# Binding the exposed sheet of NDUFA2

The edge of a β-sheet offers backbone hydrogen bonds, but a partner must also accommodate the side chains around it. On our target, mammalian NADH dehydrogenase [ubiquinone] 1 alpha subcomplex subunit 2 (NDUFA2), these mix hydrocarbon with charge. The problem is to cover the greasy surface without stranding charged groups away from water.

Target sequence: MAAAAASRALGAALPLREVRIHLCQRSPGSQGVRDFIRQRYVELKKAHPGLPILIRECSEVQPRLWARYAFGQEKHVSLNNLSADEVTRALENVLSGKP

Starting 68-residue minibinder: MLEYLTFEQIKKYLKEKKGINVKDGQVLRIEEDGKIKIYIGKSKTPSPELEEKPDEVIVPDYEDVLNQ

Predicted structure:
């Protein structure tokens, strides 16, 4: 009851606590993530200097984005076979606070 | 100033400066507040599930990594 009222009063956006990105160093399905990291990651990180961003490179994994928000809310999105532009948009979506 | 430290640079640093040889998937790279924290997993997980951060953490000196 009180939690639902507080959430409504604050709007839909929740503070983003952490972003995690998994990718494969070699697979075609992770090529867009690798390109995003090379091309856009530094600029994105400069725009969000206090946000922890974890990146893990491991063979045999499909690339995936995880966002952890306040109040235990989490979201994940497959990045498999996305282009660098599509990966960028997926990141921007989670950064906008849309859990 | 801010540069993305690649996994190859990190692995070279760990081997040459710390004597640590890492296997596939053992390096977790976390960047916050302009610092990079390196976590070394104890084993490779075959699952795409999210892996929690291990206990061990190394905060490298950027100059040591970049000058390799």
């Amino acid at each position: 009851m009180a939690a639902a009222a507080a959430s409504r009063a604050l709007g839909a956006a929740l503070p983003l606590r952490e972003v995690r990105i998994h990718l494969c160093q070699r697979s075609p399905g992770s090529q867009g993530v690798r390109d995003f990291i090379r091309q856009r990651y530094v600029e994105l990180k400069k725009a969000h200097p206090g946000l922890p961003i974890l990146i893990r490179e491991c063979s045999e994994v499909q690339p995936r984005l995880w966002a952890r928000y306040a109040f235990g809310q989490e979201k994940h999105v497959s990045l498999n076979n996305l282009s660098a532009d599509e990966v960028t948009r997926a990141l921007e979506n989670v950064l906008s606070g849309k859990p | 100033m801010l540069e993305y430290l690649t996994f190859e640079q990190i692995k070279k640093y760990l081997k040459e400066k710390k004597g640590i040889n890492v296997k596939d998937g053992q390096v977790l790279r976390i960047e916050e507040d302009g610092k990079i924290k390196i976590y070394i997993g104890k084993s490779k997980t075959p699952s795409p599930e999210l892996e929690e951060k291990p206990d061990e953490v190394i905060v490298p000196d950027y100059e040591d990594v970049l000058n390799q």

All structures and outcomes here are computed, so experiments might tell a different story. Each variant is made from the parent sequence, the best design so far, and mutations always refer to the binder.

## The first strand and its flanking loops

Set against the starting parent sequence, Lys44Leu/Thr45Lys/Lys53Asn is predicted to bind far worse. In the parent, the binder's loop residue Lys44 rests against target Cys58, and its Lys53 forms a salt bridge with target Glu18. Losing that charge pair may matter, but the variant has no reliable pose to inspect.

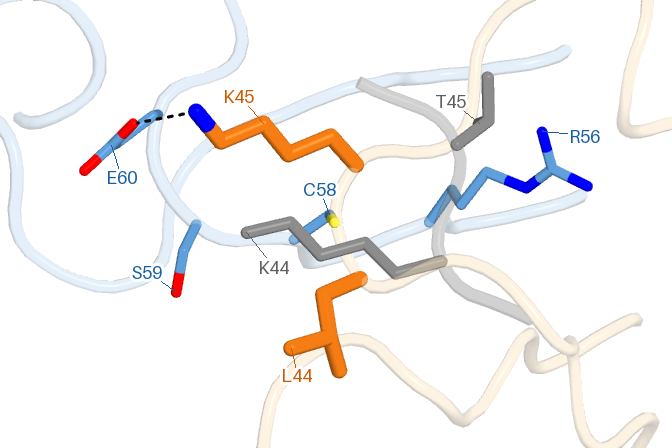
Lys44Leu and Thr45Lys near target Arg56 and Cys58, with old side chains gray, new ones orange and target residues blue. Only one of the repeated predictions is pictured each time, with dashes for its possible hydrogen bonds; the text goes by what most predictions agree on, which may be fewer bonds.

If the binder takes on Arg29Phe/Ile30Ala/Glu32Lys, binding is expected to weaken. Position 29, on the first strand, keeps its backbone pairing with target Ile55 but loses its hydrogen bond to target Tyr41, which a phenyl ring cannot supply. Binder Ala30 still touches target Leu54, while position 32 lets go of target Pro52.

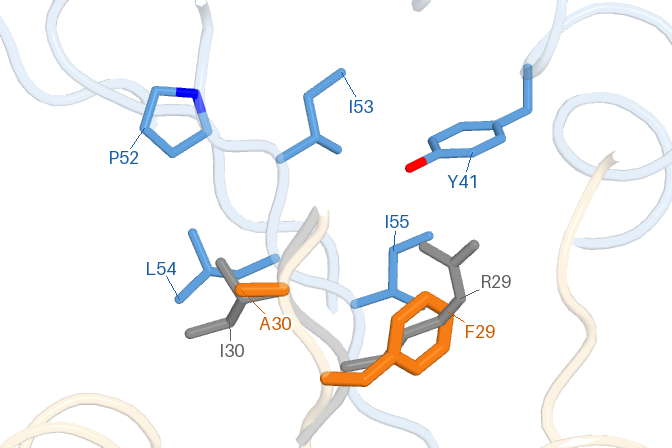
Arg29Phe and Ile30Ala beside target Tyr41, Leu54 and Ile55.

With Leu2Glu/Tyr4Leu/Ile30Ala in place, the binder is predicted to underperform the parent sequence. Its N-terminal loop gives up packing against target Lys46, Ile37 and Ile55, and hydrogen bonds to target Gln25 and Tyr41 disappear elsewhere. A leucine at position 4 probably cannot span the surface that tyrosine covers.

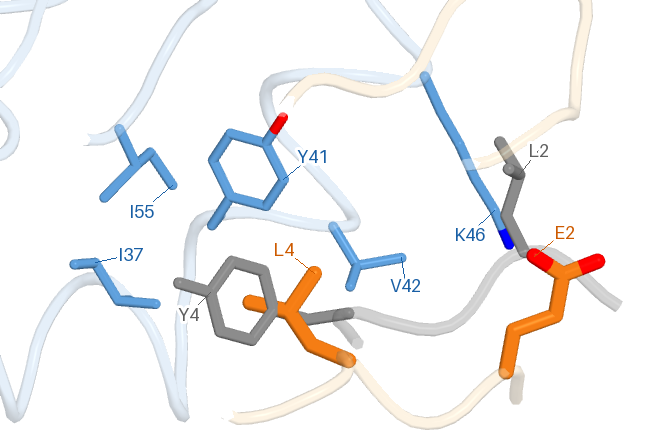
Tyr4Leu and Leu2Glu near target Ile37, Tyr41 and Lys46.

For Ile30Gly/Glu31Lys/Lys44Glu, the modelled effect on binding is strongly unfavorable. No dependable complex emerges. Glycine removes the side chain that meets target Leu54 and may loosen the strand, while lysine at position 31 would bring a like charge toward target Lys45.

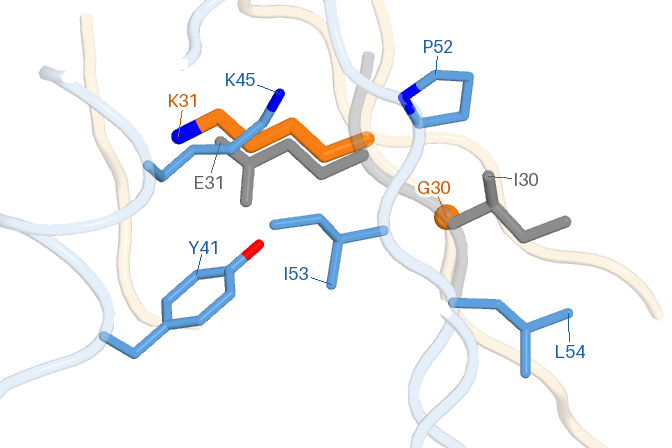
Glu31Lys and Ile30Gly laid onto the parent's pose, near target Tyr41, Lys45 and Leu54.

Next comes Arg29Gln/Ile30Asp/Glu49Lys, and the predicted call is stronger binding. The pose shifts, and binder Asp30 forms a salt bridge with target Lys45, plus hydrogen bonds to target Tyr41 and the Ile53 backbone. Those partners plausibly repay the cost of taking a carboxylate out of water. Binder Gln29 keeps the backbone pairing, and Lys49 only grazes target Glu74. All three mutations enter the parent sequence.

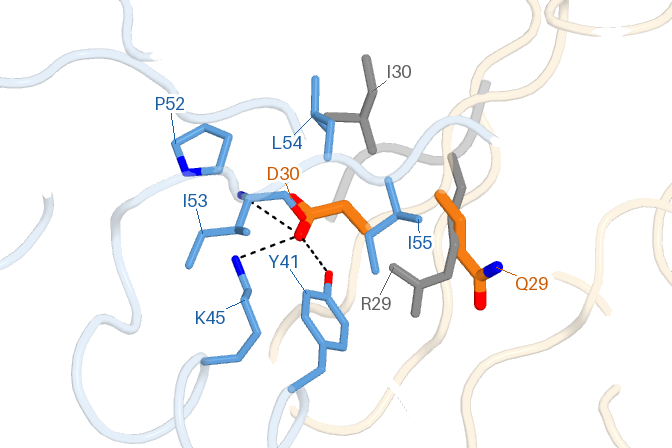
Ile30Asp and Arg29Gln among target Tyr41, Lys45, Ile53 and Ile55.

## The face of the sheet

Compared with this new parent, Leu28Phe/Pro48Phe/Lys49Glu has far poorer predicted binding. The parent's Leu28 lies against target Arg20, Leu54 and Arg56, and its Pro48 against target Trp66. Two added rings might crowd this face, but the variant's placement is too uncertain to tell.

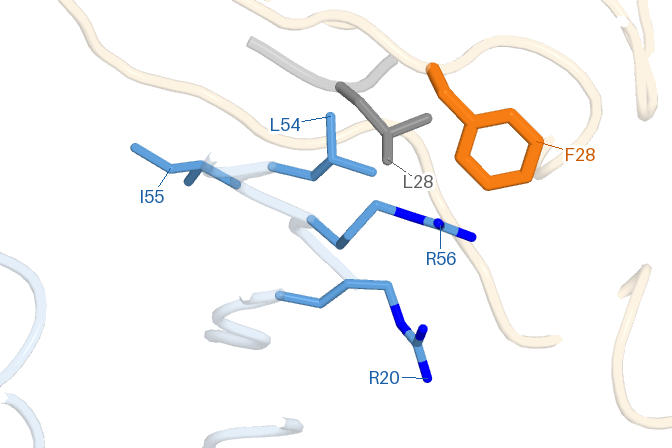
Leu28Phe beside target Arg20, Leu54 and Arg56.

Give the binder Gly25Trp/Gln29Ile/Pro46Tyr, and its modelled engagement is severely impaired. No convincing pose remains. The parent's Gly25 makes backbone hydrogen bonds with target Arg56 and Glu57, and its Pro46 sits against target Cys58 and Val61. Such close approaches may leave little room for large aromatics.

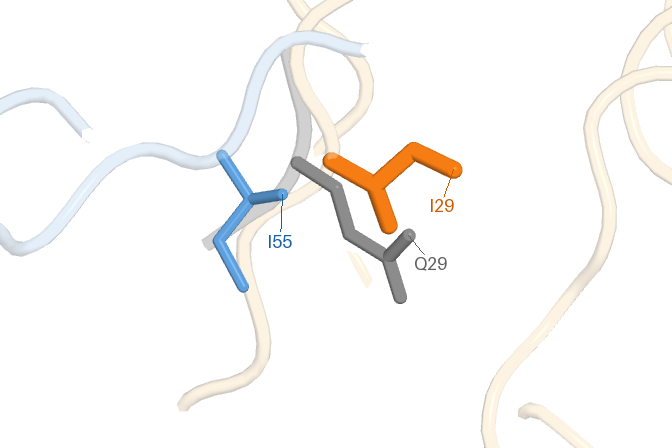
Gln29Ile laid onto the parent's pose beside target Ile55.

Carrying Ile36Leu/Gly41Phe/Pro48Phe, the binder is predicted to outperform the parent sequence by a wide margin. Loop position 48 trades target Trp66 for His22 and Arg64, whose flat side-chain groups can suit an aromatic partner. Binder Phe41 only brushes target Arg56, and binder Leu36 has no lasting contact, though either could shape the fold. The N-terminal loop also gains packing on target Tyr41, Val42 and Lys46, while hydrogen bonds to that tyrosine are lost. The credit cannot be divided, and all three mutations carry forward.

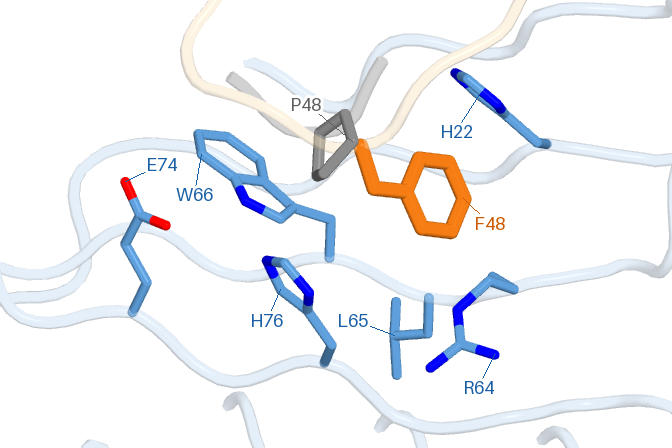
Pro48Phe near target His22, Arg64 and Trp66.

## The polar loop contact and position 48

The computed effect of Asp24Glu/Glu31Asp/Lys44Glu is strongly unfavorable. The parent's Asp24 hydrogen-bonds to target Gln25 and to both the side chain and backbone of Ser59. The longer glutamate reaches a salt bridge with target Arg26, but loses the Gln25 and backbone bonds, suggesting that fit matters beyond charge. Meanwhile, the shorter Asp31 stops packing against target Lys45.

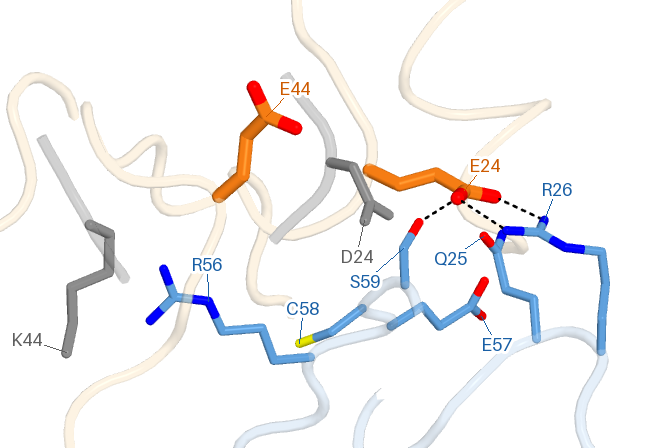
Asp24Glu and Lys44Glu near target Gln25, Arg26 and Ser59.

For Leu2Phe/Asp24Gln/Gln29Glu, the prediction is much weaker binding. The binder cannot be placed with confidence. Glutamine may disturb the hydrogen bonds around target Ser59, and phenylalanine may fit poorly where leucine meets target Val42 and Lys46.

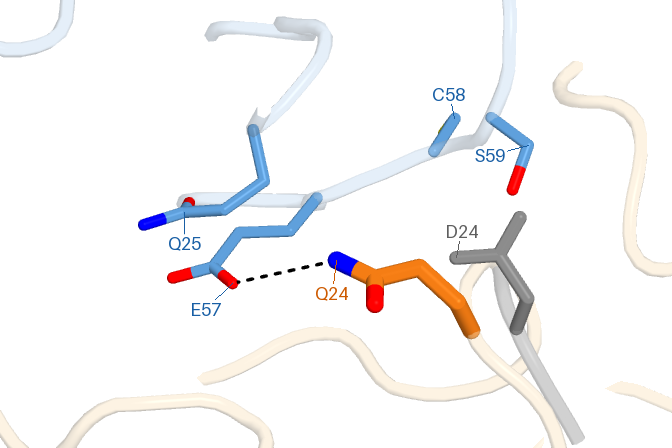
Asp24Gln beside target Gln25, Cys58 and Ser59.

Set against the parent sequence, Phe7Asp/Asp24Lys/Phe48Asn is far inferior in predicted binding. With no trustworthy pose, the parent offers the only clues: aspartate at helix position 7 would face target Glu57, a like charge, lysine would upset the polar contacts at position 24, and asparagine would remove the ring lying against target His22.

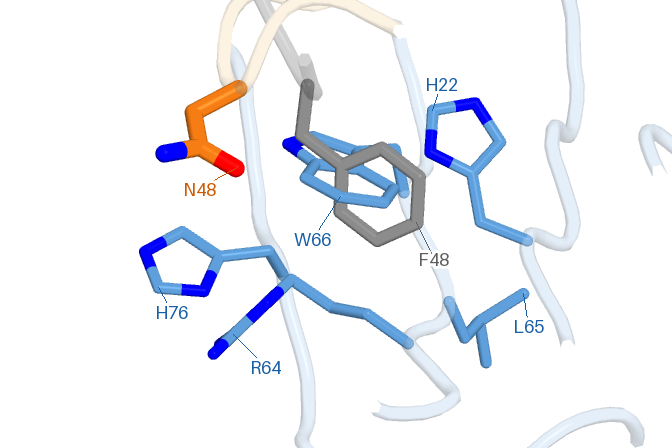
Phe48Asn near target His22, Arg64 and Trp66.

If the binder takes on Thr6Glu/Phe48Val/Lys49Asp, its affinity is expected to fall. Binder Val48 touches target Trp66 instead of His22 and Arg64, and new contacts elsewhere apparently do not compensate. Positions 6 and 49 have little contact before or after.

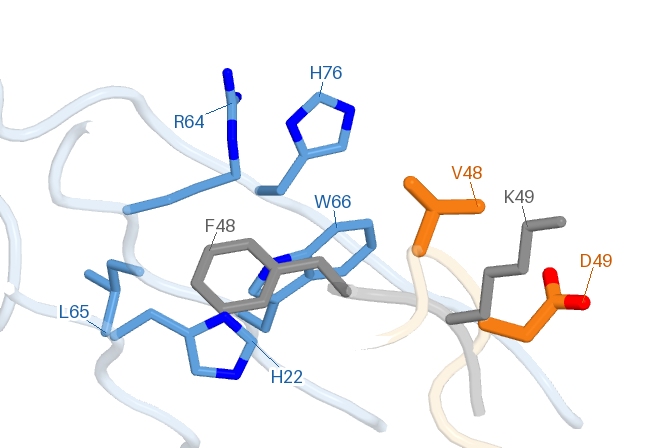
Phe48Val and Lys49Asp near target His22, Arg64 and Trp66.

With Asp24His/Glu31Gln/Tyr39Phe in place, modelled binding falls far below the parent's. The complex is left unresolved. The mutations remove carboxylates beside target Ser59 and Lys45, along with the hydroxyl of a ring resting on target Leu54, and any of these losses could contribute.

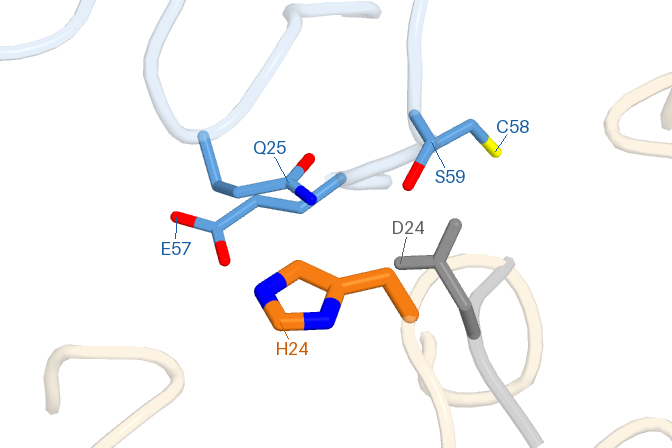
Asp24His beside target Gln25, Cys58 and Ser59.

## From strand edge to sheet face

Val27Trp/Asp30Trp/Glu31Trp is predicted to be highly unfavorable for binding. It yields no credible arrangement. Three bulky indoles probably overload the pairing strand, and position 30 can no longer form its salt bridge with target Lys45.

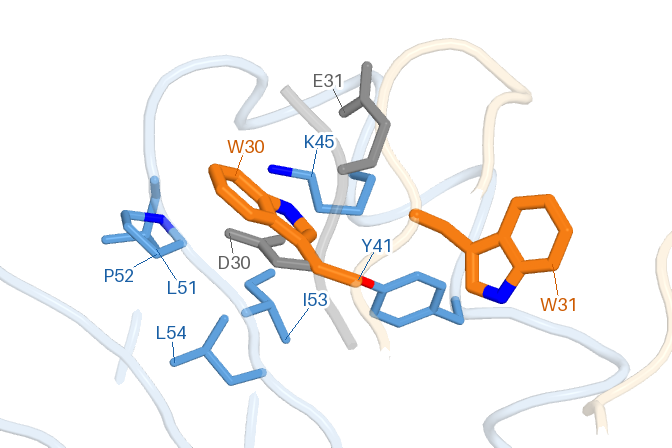
Asp30Trp and Glu31Trp near target Tyr41, Lys45 and Ile53.

Turning to Phe7Leu/Gln29Ile/Phe48Ile, the predicted call is sharply reduced binding. Aliphatic side chains replace the rings that meet target Glu57, His22 and Arg64. They may cover those residues less well, although no reliable pose is available to confirm it.

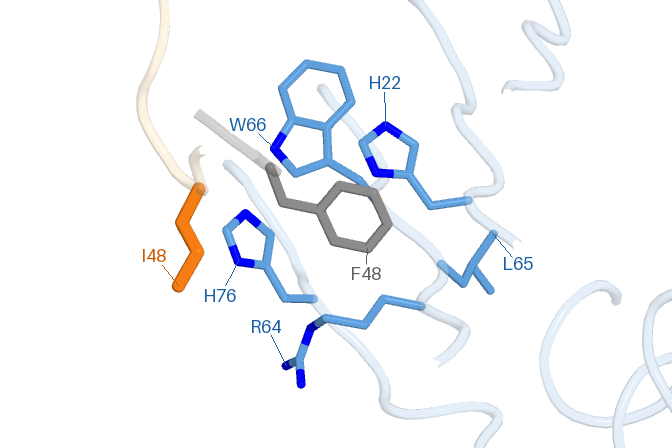
Phe48Ile laid onto the parent's pose, near target His22 and Arg64.

Beside the parent sequence, Leu5Pro/Leu28Tyr/Phe48Tyr is computed to bind less well. Binder Tyr28 adds packing and a hydrogen bond to target His22, but Tyr48 leaves that histidine and lies against target Arg64 and Trp66. Near the new proline, the binder's Tyr4 loses a hydrogen bond to target Glu57 and its Leu2 leaves target Lys46. The losses seem to outweigh the gains.

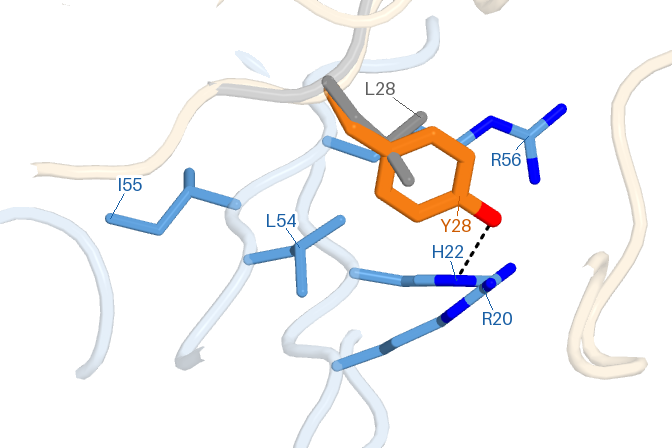
Leu28Tyr among target Arg20, His22, Leu54 and Arg56.

Should the binder adopt Glu31Pro/Tyr39Phe/Phe48Leu, its engagement is expected to suffer greatly. Binder Pro31 touches target Tyr41 but gives up the backbone hydrogen bond and packing with target Lys45. Binder Leu48 moves to target Trp66, as valine does, while Phe39 stays on target Leu54.

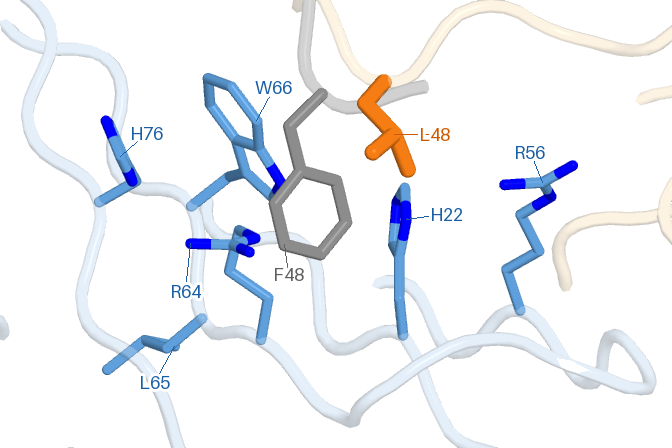
Phe48Leu near target His22, Arg64 and Trp66.

With Leu28Phe/Lys49Glu/Pro60Val in place, the binder is predicted to outperform the parent sequence. Binder Phe28 retains leucine's contacts and extends to target His22, plausibly covering more of the sheet. Binder Glu49 only skims the target and Val60 makes no steady contact, so the interface does not explain their roles. All three are kept.

Leu28Phe and Lys49Glu also appear in the earlier, poorly rated variant with Pro48Phe. This design differs from that one only by Ile36Leu/Gly41Phe/Pro60Val, so residues that hardly touch the target can evidently change the prediction.

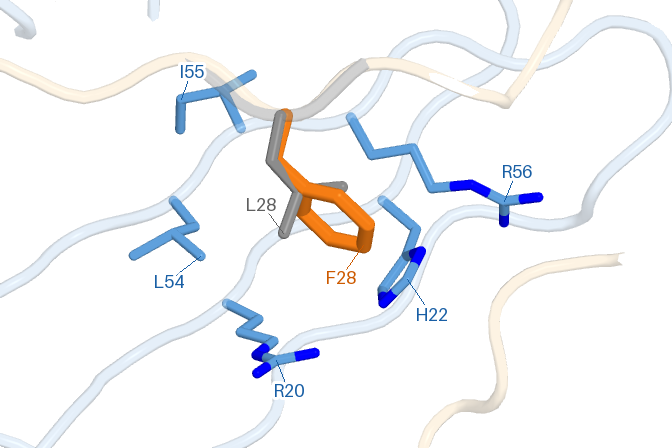
Leu28Phe among target Arg20, His22, Leu54 and Arg56.

## The whole interface

That last variant is the best overall, with a confidently modelled interface and far better predicted binding than the start. It carries Leu28Phe/Arg29Gln/Ile30Asp/Ile36Leu/Gly41Phe/Pro48Phe/Pro60Val, with position 49 back at glutamate.

Final sequence: MLEYLTFEQIKKYLKEKKGINVKDGQVFQDEEDGKLKIYIFKSKTPSFELEEKPDEVIVVDYEDVLNQ

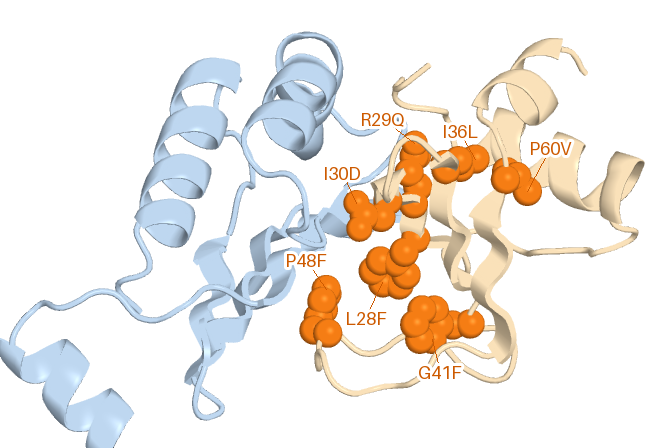
The final complex, with the target pale blue, the binder pale orange and side chains that differ from the start as orange spheres.

Because the mutations come in groups, single-position preferences remain inferences. The predictions favor a binder whose backbone pairs with target Ile55 and Glu57 through position 29 and Gly25. Acidic residues flank that pairing: Asp24 for target Gln25 and Ser59, and Asp30 and Glu31 beside target Lys45. Aromatics cover the sheet, with binder Phe28 and Phe48 on target His22, Tyr39 on target Leu54 and Phe7 on target Glu57. The binder's Leu2 and Tyr4 add hydrophobic packing against the target's helical surface.

The same predictions argue against crowding the pairing segment with tryptophan or replacing binder Asp24, Glu31 or Phe48. Every variant that replaces one of those three fares worse, even when the substitute is a close chemical relative.